A nanobody against a Lentibacillus DUF2624 domain-containing protein

The target was a DUF2624 domain-containing protein from Lentibacillus, possibly a single domain of it: MNDILKTIMMGKLKSLSEKELMGYARQYGFNLTQQEAQDMIAYIKQNQVDPFSEQGRTILFNDLASITDRQTAQKAERLFREIIKTYGIDHMF

The starting nanobody, numbered sequentially like the target, was: EVQLVESGGGLVQPGGSLRLSCAASGRSFPFGIMGWYRQAPGKGRELVAGIDSDSNITGYADSVKGRFTISRDNAKNTLYLQMNSLRPEDTAVYYCAFSAVGRVGGSIRGFEYWGQGTLVTVSS

In silico complex, binder last:
């Protein structure tokens, strides 16, 4: 696992604003409401998320499904898997 | 298509400094990480510094922390690596790279772009 890329990705996740999240959601084909984006940001900031482990992803995307819906959470998980693959850390999955 | 062109390499004495530049052009992405990789003779390619294209959050390999600084000039679409206190073990070809995730025809795909490299030699 490349710790530099994990550090940058975690920093981005923890600093993510509602405006940025809604912008990314539109560009990647998600239909998030403003309330859902606010709830997702609050969740990420209030919890110790670990998207780089299988257990951590299971917890994260199950909780995101409760905030949004199951379809949206499944799309988000596929996006995250592609991000991990693209940055060369997919061997941990 | 993204093109990356590195410059600024050269010969420098131990303790010296160099500033590498990487001019980027082409397609925009919602999210991506730019980075400087290096490949020393007989070794694999390693990431030494990275920066998020939007938030300017950075990360460094332990071997270069405190000596190297990655930065961007958004107006010039240029990535920099300021290398100070150079050591002989920093001798390598330095590559600029851009890794991003984009949407193509409704599908989400990964993209990876590389420059041709610029040689840095640290020697007495």
């Amino acid at each position: 696992m490349n710790d530099i890329l994990k550090t940058i990705m975690m920093g981005k996740l923890k600093s993510l604003s509602e405006k940025e999240l809604m912008g990314y959601a539109r560009q990647y084909g998600f239909n998030l409401t403003q309330q859902e984006a606010q709830d997702m940001i609050a969740y990420i900031k209030q919890n110790q998320v670990d998207p780089f482990s299988e257990q951590g992803r299971t917890i994260l995307f199950n909780d995101l499904a409760s905030i949004t819906d199951r379809q949206t959470a499944q799309k988000a998980e596929r996006l995250f898997r592609e991000i991990i693959k693209t940055y060369g850390i997919d061997h941990m999955f | 298509e993204v093109q990356l062109v590195e410059s600024g390499g050269g010969l420098v004495q131990p303790g010296g400094s160099l500033r590498l530049s990487c001019a980027a052009s082409g397609r925009s992405f919602p999210f991506g990480i730019m980075g400087w990789y290096r490949q020393a003779p007989g070794k694999g390619r390693e990431l030494v510094a990275g920066i998020d294209s939007d938030s300017n959050i950075t990360g460094y390999a332990d071997s270069v922390k405190g000596r190297f600084t990655i930065s961007r000039d958004n107006a010039k679409n240029t990535l920099y690596l300021q290398m100070n206190s150079l050591r002989p073990e920093d001798t390598a070809v330095y590559y600029c790279a851009f890794s991003a995730v984009g949407r193509v025809g409704g599908s989400i795909r990964g993209f990876e772009y590389w420059g041709q490299g610029t040689l840095v030699t640290v020697s007495s």

All structures and binding outcomes here came from computation, not from experiment.

The first variant combined G59L in CDR2 with A100Q and V101M in CDR3, and its predicted binding was far weaker than that of the starting design, which remained the reference. G59 and A100 had only grazed the target, whereas V101 had nestled among target Y28, E82, I83 and T86. The model could not place the variant reliably; three larger side chains may have crowded the interface.

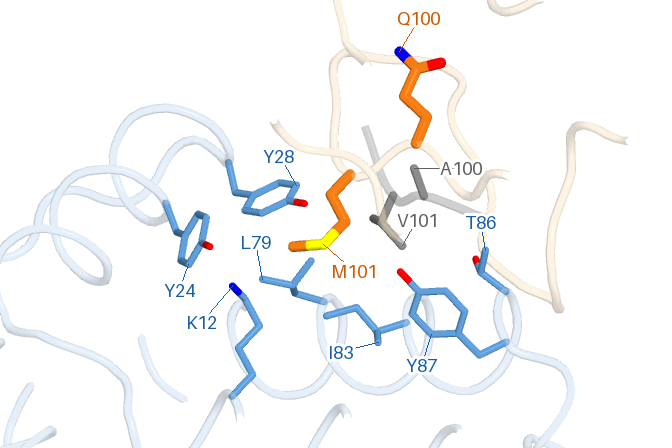
V101M and A100Q are overlaid on the earlier pose near target Y28, I83, T86 and Y87, with old side chains gray, new ones orange and target residues blue. Throughout, dashed lines are the polar contacts of just the one model drawn; the text follows the consensus of the predictions, so the two can differ.

P30G in CDR1, together with S99T and V101I in CDR3, was predicted to be advantageous, and this variant became the reference. I101 kept valine's contacts and backbone hydrogen bond to target Y28, and also reached target Y87, which T99 held as serine had. G30 gave up proline's packing against target Y24, Q27 and Y28, but binder F31 gained a backbone hydrogen bond to Y28 and binder I33 met target M9. A more pliable CDR1 and a fuller hydrophobic fit could both have contributed.

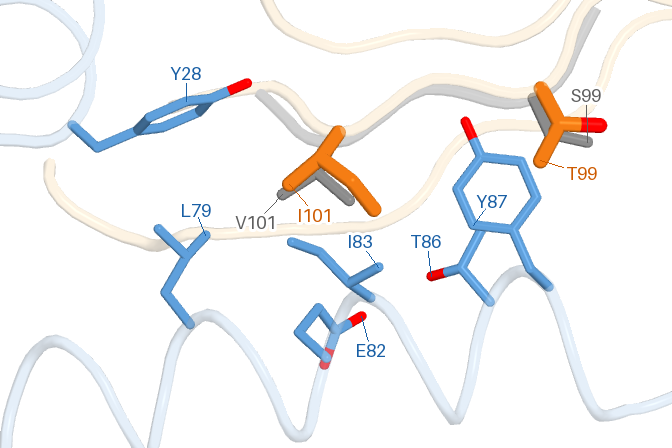
V101I and S99T are shown with target Y28, I83, T86 and Y87.

With I101W, I108R and G110Q, all in CDR3, the nanobody was far less likely to bind, by the model. I108 had rested against target Y28, L79 and E82, and G110 had made a backbone hydrogen bond to E82. No dependable binding mode emerged. Added bulk or a charge beside hydrophobic residues might explain that, but the mutations could not be separated.

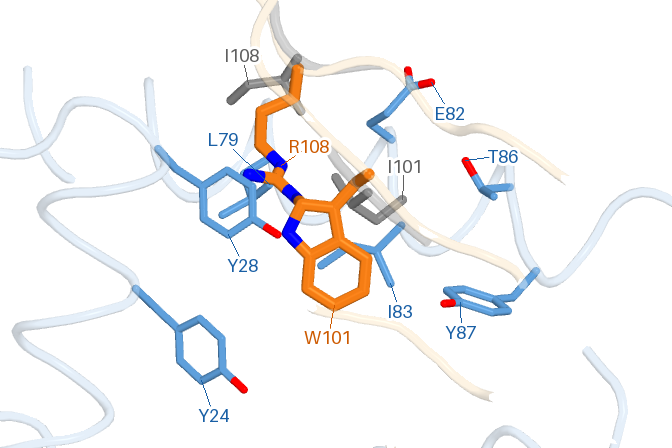
I101W and I108R are superimposed on the earlier pose beside target Y28, L79, E82 and I83.

Pairing I57L in CDR2 with E112R in CDR3 was expected to hurt. Leucine still lay against target G11 and K12 but lost I8. R112, where glutamate had made no lasting contact, formed a salt bridge with target D90 and hydrogen bonds to the backbone of T86 and Y87. Meanwhile binder T99 lost its bond to Y87 and I101 left target E82, so the new polar contacts apparently did not repay the losses.

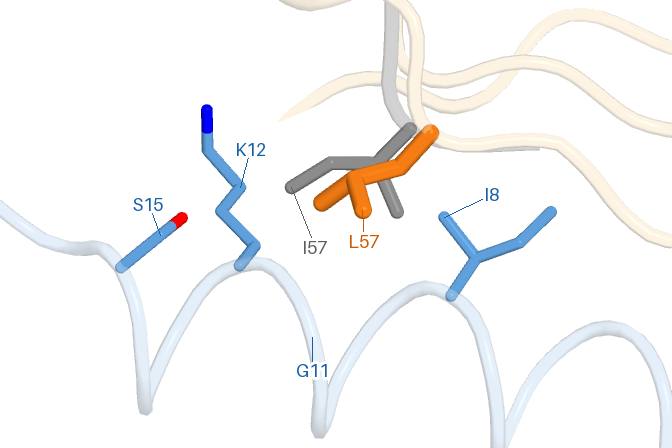
I57L is shown with target I8, G11, K12 and S15.

The CDR3 mutations T99V, I101K and R103Q gave a variant far inferior by the score. The nanobody shifted: V99 exchanged target Y87 for L5, K101 merely brushed T86 and Y87, and Q103 gave up arginine's contact with Y28. Binder F31 and I33 lost backbone hydrogen bonds too. Lysine was plausibly a poor occupant of a largely hydrophobic site, though it was not tested alone.

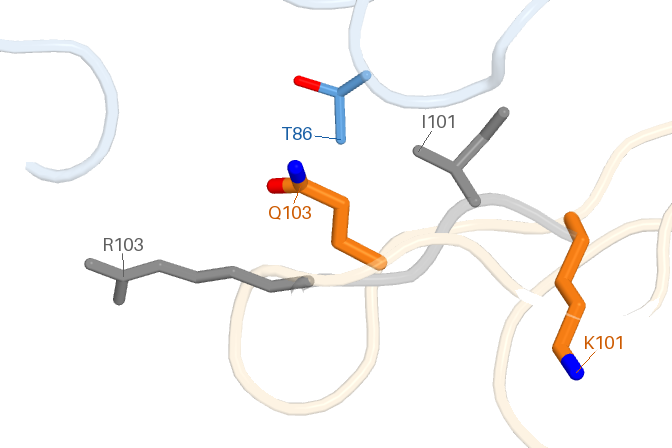
I101K and R103Q appear near target T86, with the old binder laid onto the new pose.

D52E alone, in CDR2, made predicted binding stronger and was carried into the reference. Glutamate preserved the salt bridge with target K12 and added contact with I8, while binder F31 picked up target M9. The extra methylene probably let the side chain cover hydrophobic surface while keeping its charge paired.

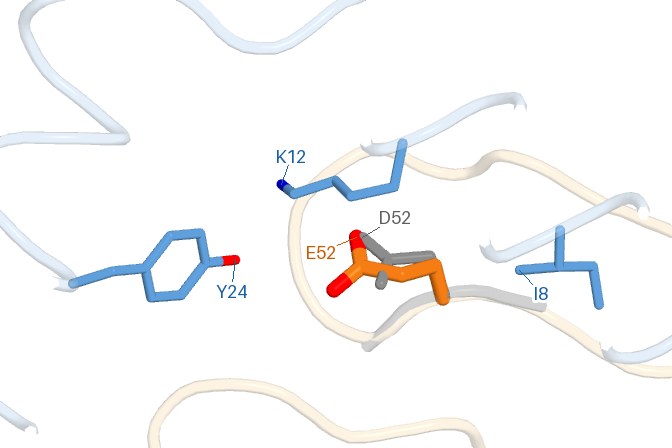
D52E is shown with target I8, K12 and Y24.

Next came F31Y, I57V and I108L, one in each CDR, which were predicted to be severely damaging. Y31 retained target Y28 and Y87 and gained I83, but lost M9 and K12. The shorter V57 also lost K12, L108 lost target E82, and binder I101 slipped off Y87. Each mutation was chemically conservative, yet together they seemed to loosen a closely fitted surface.

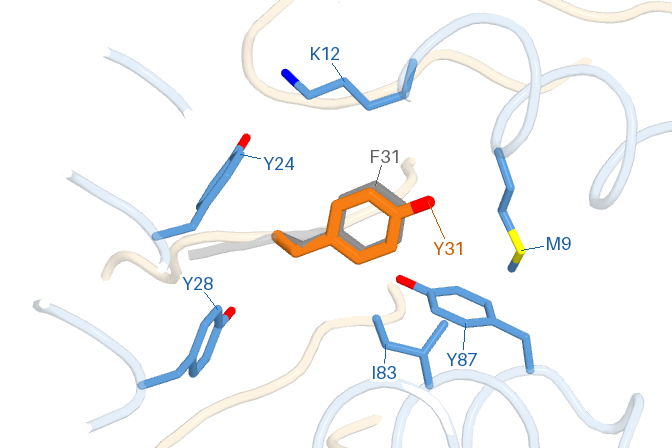
F31Y is shown among target M9, K12, Y28, I83 and Y87.

The single CDR1 mutation G30S was expected to hurt considerably. Glycine had only skimmed target Y24, Q27 and Y28, and serine made no persistent contact. The larger changes were next door: binder F31 lost target M9 and its backbone hydrogen bond to Y28, and I33 lost its backbone bond to Y87. Since F31 had also lacked that bond with proline at 30, glycine probably permitted a loop shape that suited its neighbors.

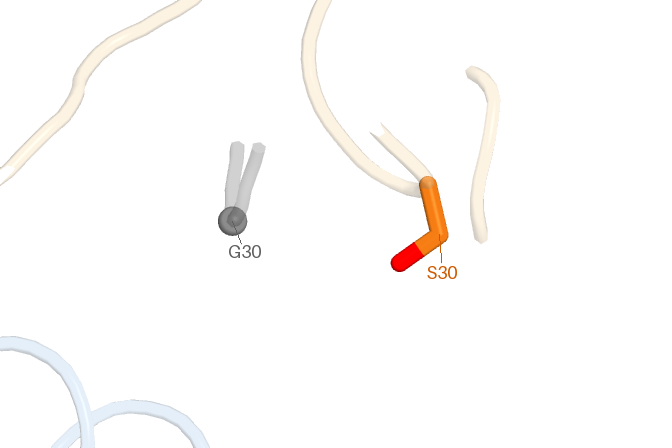
G30S is shown with the old binder laid onto the new pose and no target residue near enough to draw.

Predicted binding was much weaker with T99S and R103P in CDR3. S99 still hydrogen-bonded to target Y87, though no longer through the backbone, and P103 still touched Y28. Binder I108 gained target I83 and T86, but F31 moved toward Y24, losing M9, Y87 and its bond to Y28. A change in CDR3 shape may have unsettled CDR1.

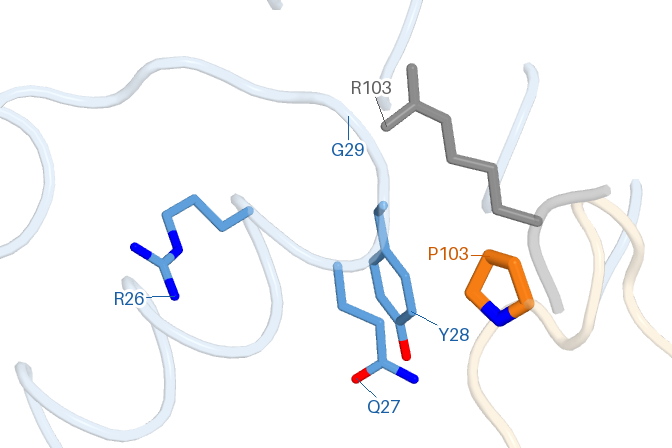
R103P is shown beside target R26, Q27, Y28 and G29.

G102Y, also in CDR3, was inferior by the score. Tyrosine, like glycine, made only glancing contact with target Y28, so the ring found no new packing. The contacts did not explain the decline.

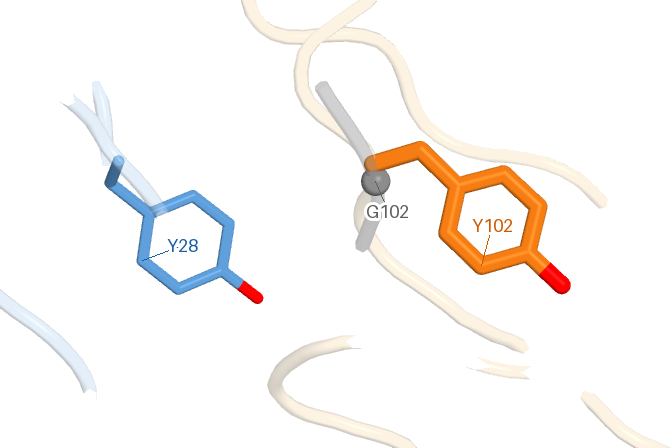
G102Y is shown with target Y28.

I101M on its own left the nanobody less likely to bind, by the model. Methionine kept target Y28, I83 and T86 but traded Y87 for E82. Binder I108 and G110 both lost their hold on E82, and F31 lost target M9. Hydrophobicity alone seemed insufficient here; the compact, beta-branched isoleucine probably supported the surrounding contacts better than a flexible chain did.

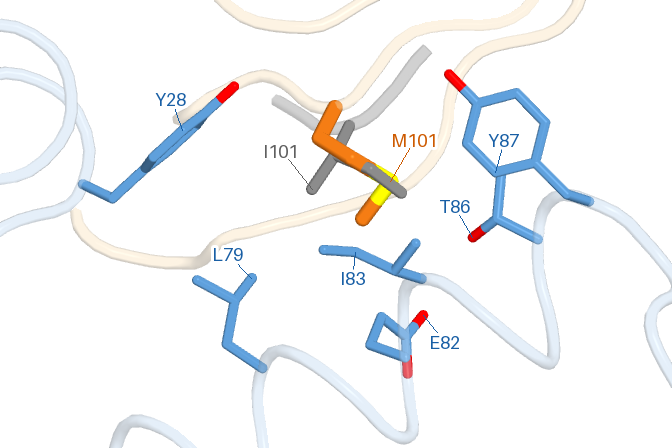
I101M is shown among target Y28, E82, I83, T86 and Y87.

S53V in CDR2 with I108W in CDR3 was expected to help, and the pair entered the reference. Neither serine nor valine at 53 engaged the target consistently. W108 kept target Y28 and L79, extended to F30, K75 and R78, and hydrogen-bonded to the Y28 backbone, although it left E82 and binder F31 lost target K12. The indole's broad face and NH donor offered the likeliest explanation, but an indirect effect of V53 could not be excluded.

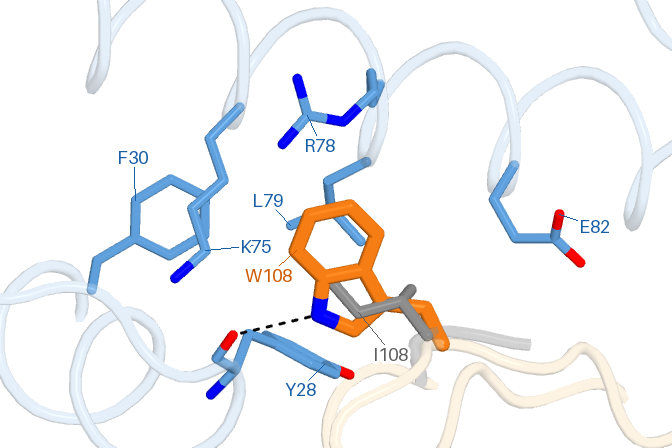
I108W is shown with target Y28, F30, K75, R78 and L79.

A variant carrying F31Q, I51F and I101L, spread over the three CDRs, was far inferior by the score. Q31 lost the ring's packing against target M9 and Y87, while F51, like isoleucine, scarcely reached I8. L101 retained only target T86, and both 31 and 101 lost their backbone bonds to Y28. Binder I33 also let go of target I8 and M9, suggesting that the hydrophobic center had opened up.

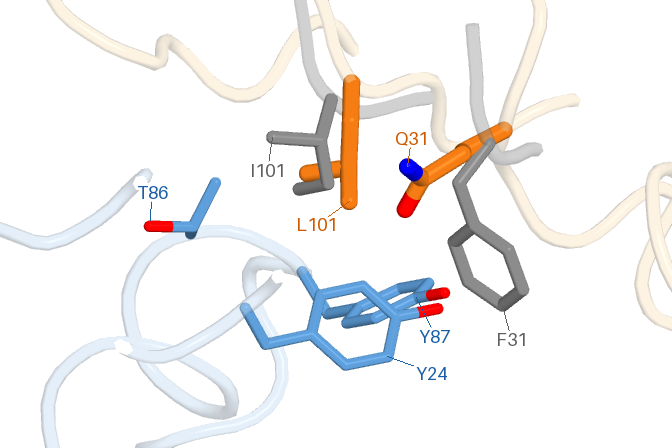
I101L and F31Q appear with target Y24, T86 and Y87, the old binder laid onto the new pose.

S55H in CDR2, with I101L and R103E in CDR3, was predicted to be very damaging. H55 reached target S15 and hydrogen-bonded to E20, and binder D54 gained a salt bridge with K12. However, L101 held only target Y87, E103 left Y28, and binder F31 lost its grip on both tyrosines. Gains at the rim apparently could not offset losses at the center.

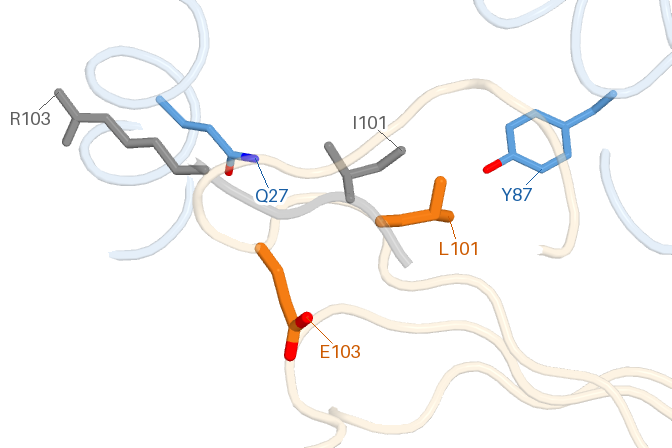
I101L and R103E appear with target Q27 and Y87, the old binder laid onto the new pose.

Combining G30S in CDR1 with I101L and R109V in CDR3 made predicted binding far weaker. This time S30 hydrogen-bonded to target Q27, yet the backbone bonds of binder F31 and I33 vanished, as they had with G30S alone. L101 kept its bond to target Y28 but packed only against E82 and I83, and V109 lost arginine's faint contact with E82. The serine could have accounted for much of the decline.

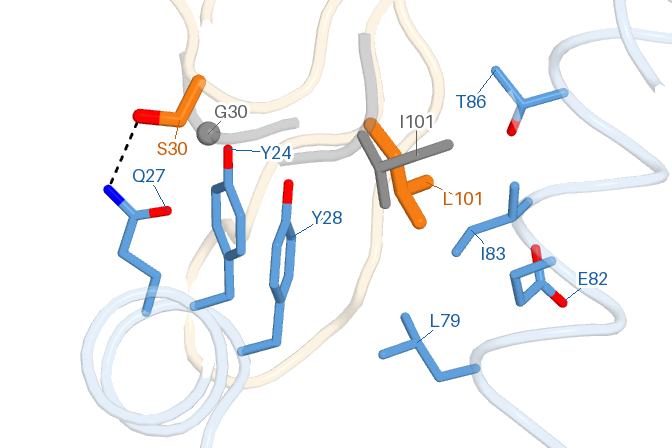
I101L and G30S are shown with target Q27, Y28, E82 and I83.

G59D in CDR2 with T99S in CDR3 was expected to hurt badly, and the model found no trustworthy placement. G59 had sat at the edge of target I4 and I8, and T99 against Y87. Because serine at 99 had been compatible with the starting pose, suspicion fell on the aspartate beside hydrophobic residues, though it was not isolated.

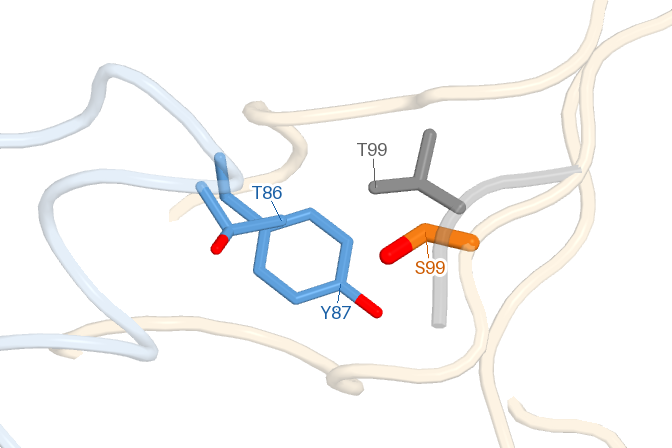
T99S is overlaid on the earlier pose beside target T86 and Y87.

The best design overall carried P30G, D52E, S53V, S99T, V101I and I108W. It was far superior to the start by the score, with a confidently modelled interface. Its sequence was: EVQLVESGGGLVQPGGSLRLSCAASGRSFGFGIMGWYRQAPGKGRELVAGIEVDSNITGYADSVKGRFTISRDNAKNTLYLQMNSLRPEDTAVYYCAFTAIGRVGGSWRGFEYWGQGTLVTVSS

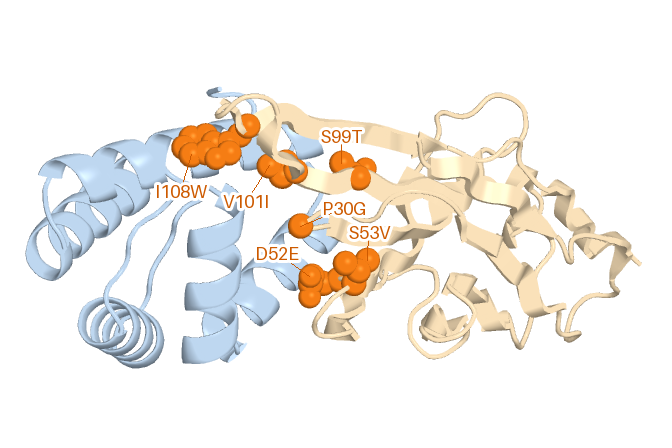
The whole final complex is shown with the target pale blue, the binder pale orange and side chains that differ from the start as orange spheres.

The predictions favored a closely fitted hydrophobic center around target Y28 and Y87. On the binder, that meant phenylalanine at 31, isoleucine at 33 and 101, and threonine at 99, each also making a backbone hydrogen bond to one of those tyrosines. Glycine at 30 appeared to support this arrangement. Binder L47, I33 and I57 covered the target's hydrophobic N-terminal helix, while glutamate at 52 paired with target K12 and D54 hydrogen-bonded to Y24. Binder R103 lay against target Y28, the G110 backbone bonded to E82, and position 108 accommodated a large aromatic donor spanning target Y28, F30, K75, R78 and L79.

The predictions disfavored serine at 30, methionine at 101 and tyrosine at 102, each tested alone. Leucine, lysine or tryptophan at 101 and replacements for F31, I57, G59 or R103 also fared poorly, though only in combinations. New polar contacts at the rim were not predicted to be worth a loosened hold on the two central tyrosines.